# Editing a nanobody against a Bacillota GTP-binding protein

The target is a GTP-binding protein from Bacillota: RHHHHDHGEDCTCGCHDHEHHHHHHADEVFTSWGMETIVPVTRDQLEDILKRLADTKEFGDVLRAKGMLPTENPGEWLYFDLVPQQYEIRQGRPDYTGKVCVIGASLKEEELNSLFGRG

The starting nanobody, numbered sequentially like the target: QVQLQESGGGLVQAGGSLRLSCAKSGRTYGTYAMGWFRQAPGKEREFVAAILYARDRTNYADSVKGRFTILRDKGMNTAYLQMNSLEPEDTAVYYCAAEARRRGGGPLTAFWGQGTQVTVSS

Folding the sequences together gives this model.
């Protein structure tokens, strides 16, 4: 009965919202995985990550992902938005910390940790 | 709770060197990376250097490559930033940061120190 109306645009507290157990019938239940990070990425690394995330089921049924990540160029961060089978990466302004949020069903936390180098 | 304390900042002439230290107090459930950011007056905070503890992989901002070196102790409690060939443009408050999980688990979270001033005079 619980409605998780995630539009993929606001994932800052997604992990926070799931401290309660949401047992459900066989219907879809969306959850979130996220991280804060200080470690930069290259555009090529991010492309590889997002292609796997968008194009495979290795990580569960991913519905949305978004984030912003530092690069080794101090004035340049990479922002991304992802839906099934497609993603965008754009350059943007520096932010406080890097953040990633993935929203989906049956998310595989250990695989997601490993995908982002924290497995 | 994770707390980070920077030390080693100060005033130095251009061309000089400083070594910053960052001590992480207490043990975390897991520490995956430590690093340094800096913020000059009127500018946004920017990445300087990081060390990812798996395989000791390092990253450096383009502006500091060849001049700065990030190091860590084996116990994952201290990171160092050796800064050589300092330039006036390196003047900033330098912040230590860590990626870690709190005791008891939970999401990977960034933790920050309070900063230490580095001033490079001409």
């Amino acid at each position: 009965r619980h409605h998780h109306h995630d539009h993929g645009e606001d994932c800052t507290c997604g992990c926070h919202d799931h401290e309660h157990h949401h047992h459900h019938h066989a219907d879809e239940v969306f959850t979130s995985w996220g991280m804060e990070t200080i470690v930069p990425v290259t555009r090529d690394q991010l492309e590889d990550i997002l292609k796997r995330l968008a194009d495979t089921k290795e990580f569960g049924d991913v519905l949305r992902a978004k984030g912003m990540l530092p690069t080794e160029n101090p004035g340049e961060w990479l922002y991304f938005d992802l839906v099934p089978q497609q993603y965008e990466i754009r350059q943007g302004r520096p932010d406080y910390t890097g953040k990633v949020c993935v929203i989906g069903a049956s998310l595989k936390e250990e695989e997601l940790n490993s995908l982002f180098g924290r497995g | 709770q994770v707390q980070l304390q920077e030390s080693g900042g100060g005033l130095v002439q251009a061309g000089g060197s400083l070594r910053l230290s960052c001590a992480k107090s207490g043990r975390t459930y897991g520490t995956y990376a430590m690093g340094w950011f800096r913020q000059a007056p009127g500018k946004e905070r920017e990445f300087v250097a990081a060390i990812l503890y798996a395989r000791d992989r390092t990253n450096y901002a383009d502006s500091v490559k060849g001049r700065f070196t990030i190091l860590r102790d084996k116990g994952m409690n201290t990171a160092y930033l050796q800064m050589n060939s300092l330039e006036p443009e390196d003047t900033a408050v330098y912040y230590c940061a860590a990626e870690a999980r709190r005791r008891g688990g939970g999401p990977l979270t960034a933790f920050w120190g309070q900063g230490t001033q580095v001033t490079v005079s001409s």

All structures and binding outcomes here are computed predictions, and none has been measured.

## 1. G35N, P107V and L108F

What happens when the binder takes G35N in CDR1 with P107V and L108F in CDR3? The combination is predicted to be strongly deleterious. Originally, G35 grazes target I38 and P107 grazes target G34, while L108 rests on target M35 and R118 and pairs backbones with target E36. The variant cannot be placed reliably, so no single edit can be blamed. The starting design remains the current lead.

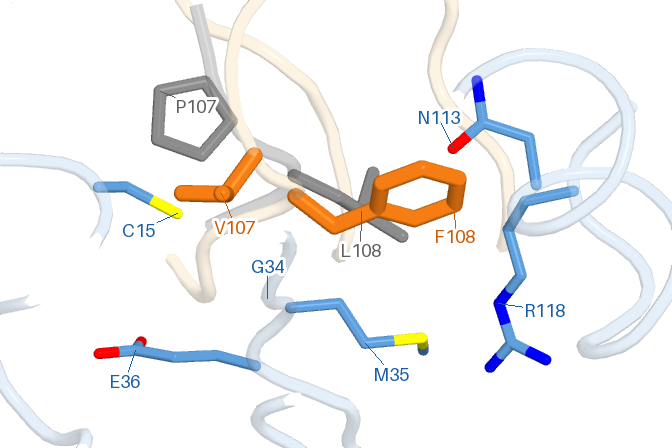
L108F and P107V on the earlier pose near target G34, M35 and E36, with old side chains gray, new ones orange and target residues blue. Throughout, dashed lines are the polar contacts of just the one model drawn; the text follows the consensus of the predictions, so the two can differ.

## 2. G35I, A50G and L108R

How do G35I, A50G and L108R fare? They too are predicted to be strongly deleterious, leaving no trustworthy complex. Binder G35 and A50 lightly touch target I38, and A50 also reaches target P40. Isoleucine may crowd this spot, but its effect cannot be separated from those of the other edits.

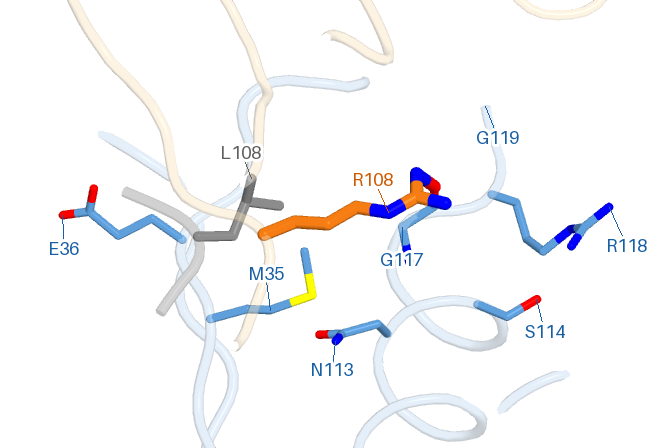
L108R beside target M35, E36 and R118.

## 3. P107M

What does P107M do alone? It is predicted to be beneficial. Where proline only brushes target G34, methionine lies against both G34 and M35, and binder L52 gains contact with target G117. A long, flexible, nonpolar side chain probably covers this strand better. This design becomes the current lead.

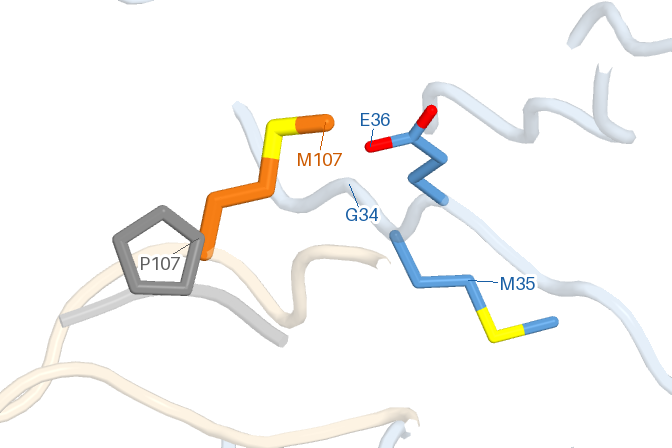
P107M beside target G34, M35 and E36.

## 4. R101S

What follows from R101S in CDR3? The prediction is strongly deleterious. Arginine donates a hydrogen bond to target N113, whereas serine, presumably too short, finds no lasting partner. Binder L52 also loses its contact with target G117.

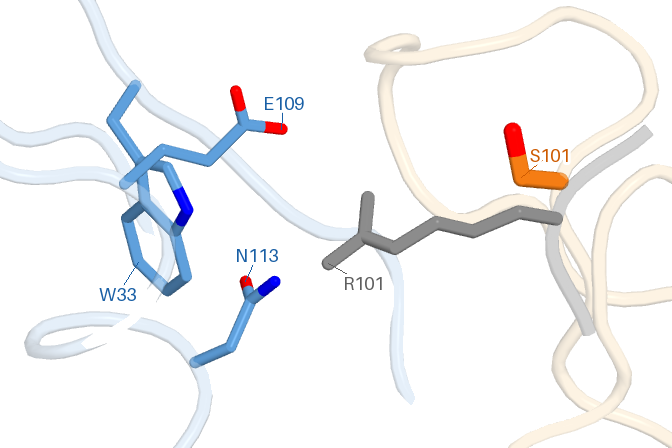
R101S near target W33, E109 and N113.

## 5. M107S

How does the current lead respond to M107S? This edit is predicted to be deleterious. Serine merely skims target C11 and G34, giving up methionine's packing on target G34 and M35. A new salt bridge from binder R101 to target E109 apparently does not compensate, so methionine stays.

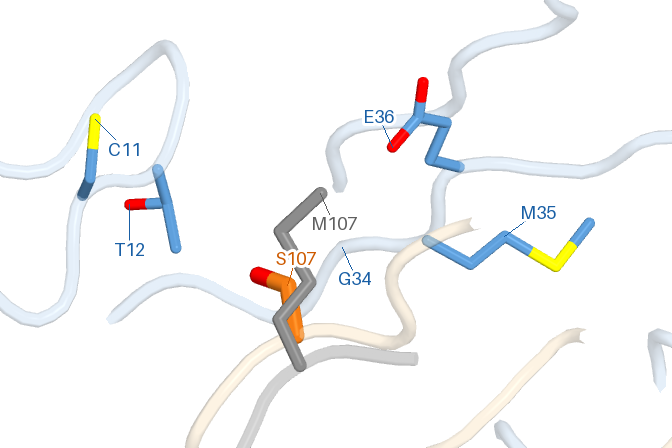
M107S near target C11, G34 and M35.

## 6. E99D

What about E99D, which keeps the charge? It is predicted to be strongly deleterious. Binder E99 lies against target T37 and I38, hydrogen-bonds to T37 and the backbone of I38 and V39, and forms a salt bridge with target R118. Aspartate is one carbon shorter and may bring its charge into the interface without reaching those partners, though there is no dependable pose to confirm this.

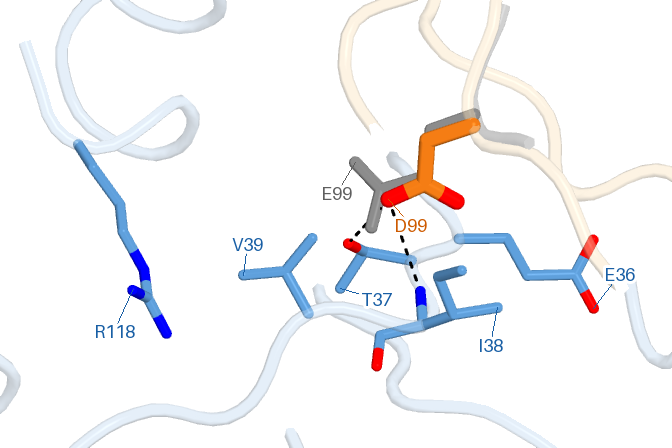
E99D among target T37, I38, V39 and R118.

## 7. Y32D, L52I and A110L

Where do Y32D, L52I and A110L take the binder? Together they are predicted to be strongly deleterious. In the current lead, Y32 rests on target R118, L52 on target G117 and R118, and A110 on target E36, with which it also forms a backbone hydrogen bond. Losing the ring, moving a branch or adding bulk could each disturb the fit, and without a credible complex the cause stays open.

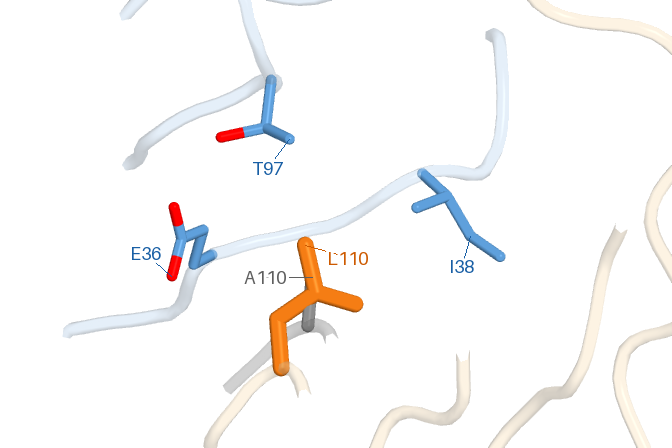
A110L near target E36, I38 and T97.

## 8. E99Q

And E99Q, which keeps the length but removes the charge? The edit is predicted to be beneficial and joins the current lead. Glutamine still lies against target T37, but trades glutamate's hydrogen bonds and salt bridge for a hydrogen bond to the backbone of target E36. Binder M107 now reaches that E36, and W112 hydrogen-bonds to target T97, while binder Y32, L52 and Y60 lose contacts with target R118, G117 and E72, respectively.

An amide can donate as well as accept hydrogen bonds and costs less to remove from water than a charged group, which may outweigh the lost contacts.

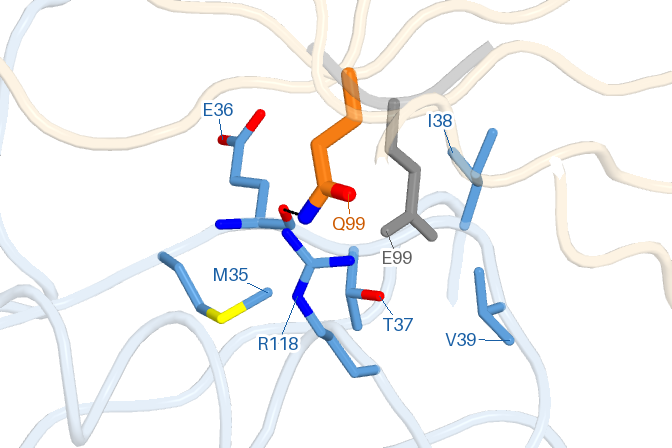
E99Q beside target E36, T37, I38 and R118.

## 9. R101S with Q99

How does R101S behave now that glutamine is in place? Again it is predicted to be strongly deleterious. Here arginine forms a salt bridge with target E110, which serine does not replace, and binder M107 loses touch with target E36. Arginine's partner has changed, but its reach seems to matter in both settings.

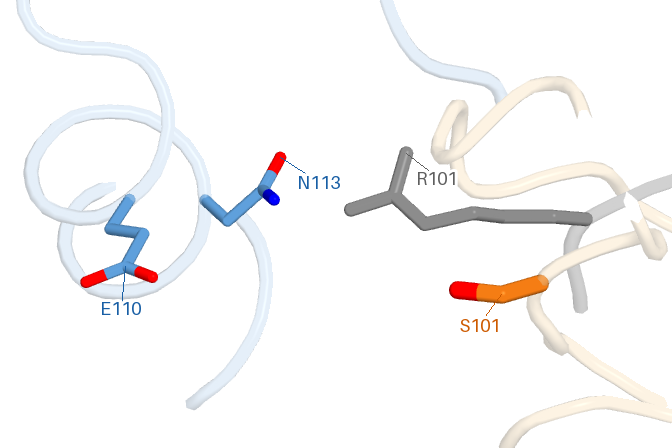
R101S near target E110 and N113.

## 10. F111E

What is the effect of F111E in CDR3? A strongly deleterious one is predicted. Neither side chain holds a stable contact with the target. Binder G106 gains a backbone hydrogen bond to target N113 and M107 loses target E36, which hardly explains so large a change. Phenylalanine may support the loop's own shape.

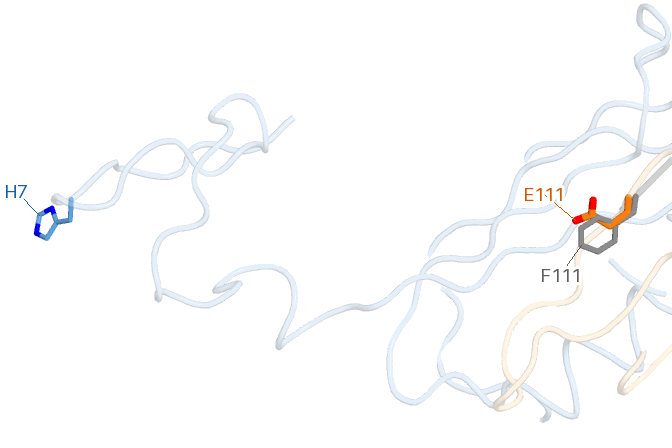
F111E with target H7.

## 11. R102M

Does R102M, in the same loop, make a difference? It is predicted to be deleterious, so arginine stays. Neither residue engages the target consistently, and the contacts offer no explanation.

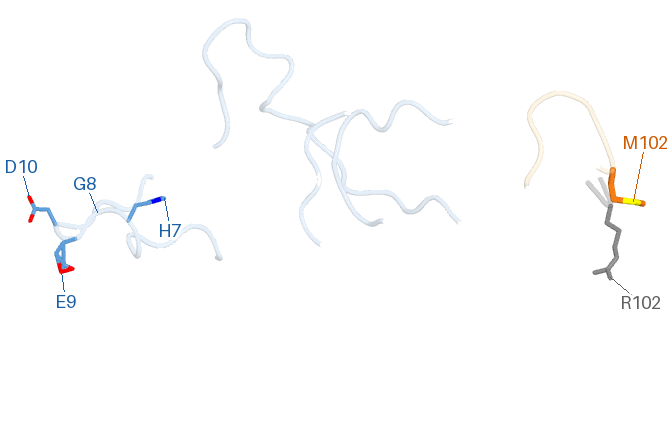
R102M with target H7, G8, E9 and D10.

## 12. A33I

How does A33I in CDR1 turn out? It is predicted to be strongly deleterious. Alanine already sits against target I38, and the variant finds no convincing binding position. There is probably no room for a larger, branched side chain.

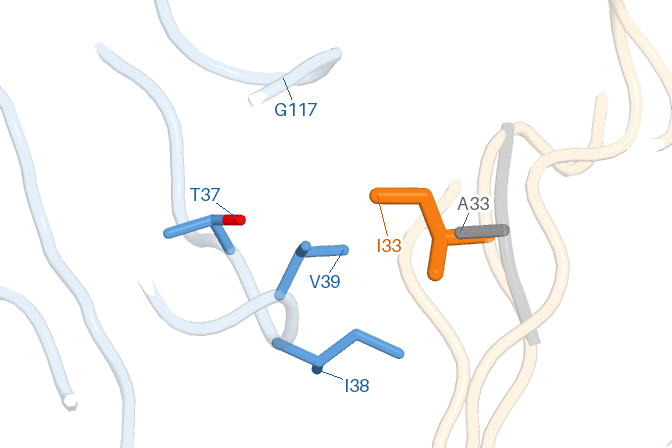
A33I laid onto the earlier pose near target T37, I38 and V39.

## 13. G35S

What does the binder make of G35S? The edit is predicted to be neutral. Glycine only grazes target I38, whereas serine rests against it and hydrogen-bonds to its backbone. That bond may just repay the cost of taking a hydroxyl out of water. The current lead keeps glycine.

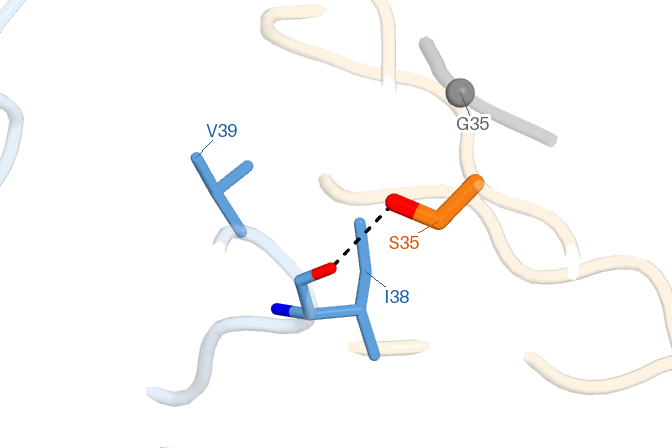
G35S beside target I38 and V39.

## 14. G35N

What about G35N on its own? This is predicted to be strongly deleterious. Glycine's light contact with target I38 gives way to a complex that cannot be modelled reliably. Since serine is tolerated, size is the likely limit, and this edit could have been enough to spoil the first design.

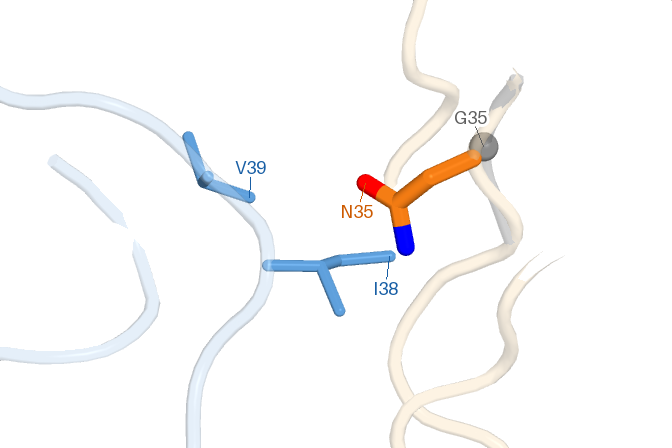
G35N laid onto the earlier pose beside target I38 and V39.

## 15. G30R, L108R and T109E

What comes of combining G30R, L108R and T109E? The set is predicted to be beneficial, and all three enter the current lead. Binder R108 keeps leucine's packing on target M35 and backbone pairing with target E36, but drops the contact with target N113. Binder position 109 still only brushes target E36, position 30 still has no steady partner, and A54 gains contact with target G119.

These modest shifts do not reveal which edit helps. L108R also appeared in the second design, so that result more likely reflects its companion edits or the earlier background.

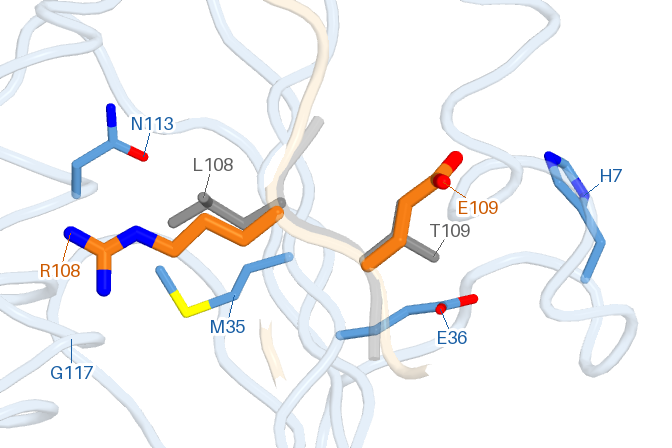
L108R and T109E near target M35, E36 and N113.

## 16. A33R, G35L and R108G

How do A33R, G35L and R108G compare with the current lead? They are predicted to be strongly deleterious, with no reliable placement on the target. Binder A33 and G35 both lightly touch target I38, so crowding would fit the earlier single edits there. Glycine also removes the side chain lying on target M35 and may loosen CDR3. Any of the three could contribute.

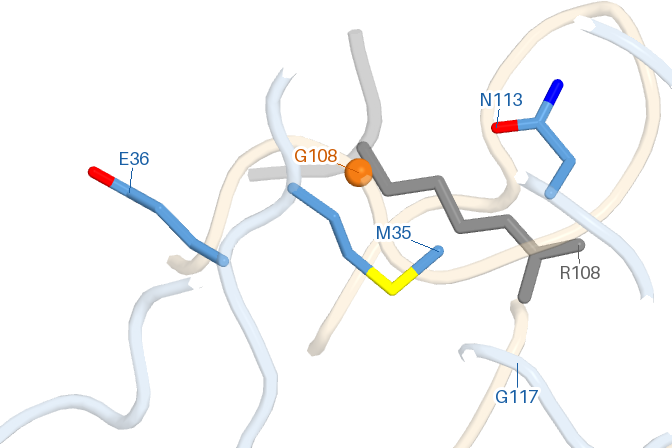
R108G laid onto the earlier pose near target M35 and E36.

## 17. A54I, M107R and R108I

What happens with A54I, M107R and R108I? The combination is predicted to be neutral and is not carried forward. Binder I54 touches target G119, as alanine does. R107 keeps contact with target G34 but exchanges packing on M35 and E36 for hydrogen bonds to target S32. I108 retains target M35 and the backbone pairing with E36, and adds target N113.

Elsewhere, binder Q99 moves its hydrogen bond from the backbone of target E36 to that of I38, R101 gains a salt bridge with target E110, and A110 loses target T97. Gains and losses appear to cancel.

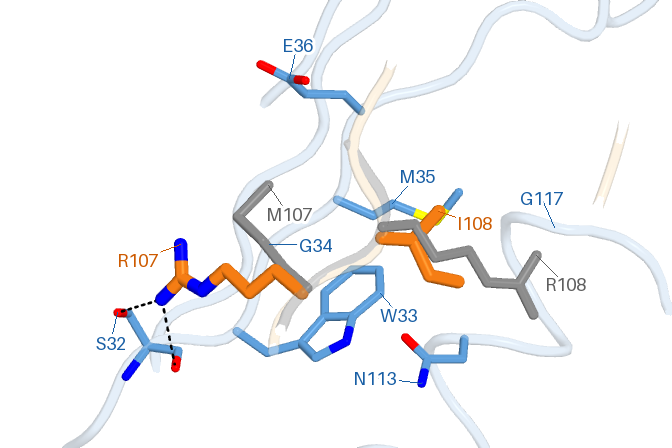
R108I and M107R near target S32, G34, M35 and N113.

## The resulting nanobody

The best design is the fifteenth, which carries G30R, E99Q, P107M, L108R and T109E and is predicted to be far better than the start.

Its sequence: QVQLQESGGGLVQAGGSLRLSCAKSGRTYRTYAMGWFRQAPGKEREFVAAILYARDRTNYADSVKGRFTILRDKGMNTAYLQMNSLEPEDTAVYYCAAQARRRGGGMREAFWGQGTQVTVSS

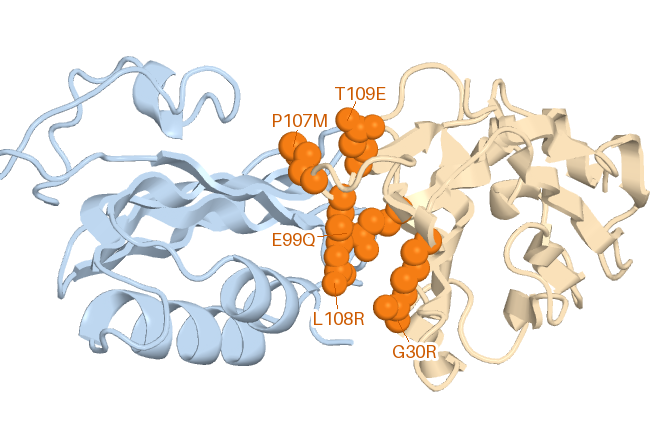
The final complex, with the target pale blue, the binder pale orange and side chains that differ from the start as orange spheres.

## What this target wants

The predictions favor a CDR3 laid along the target strand from G34 to T37. At binder position 107, methionine does better than proline or serine, and arginine is tolerated alongside other edits. Position 108 pairs backbones with target E36 and covers target M35 with leucine, arginine or isoleucine. At 99, glutamine is preferred to glutamate, and aspartate fares far worse.

Unedited framework residues carry much of the remaining modelled interface. Binder F37, F47 and W112 put aromatic rings against target I38, P40 and Y96, while binder E44 and K65 form salt bridges with target R93 and E72. In CDR2, R57 and N59 hydrogen-bond to the backbone of target R118 and to target E72.

The predictions also favor small residues facing target I38: alanine at binder position 33 and glycine or serine at 35. They argue against adding bulk there, shortening binder R101 to serine, or assuming that binder R102 and F111 are free to change because they lack lasting target contacts.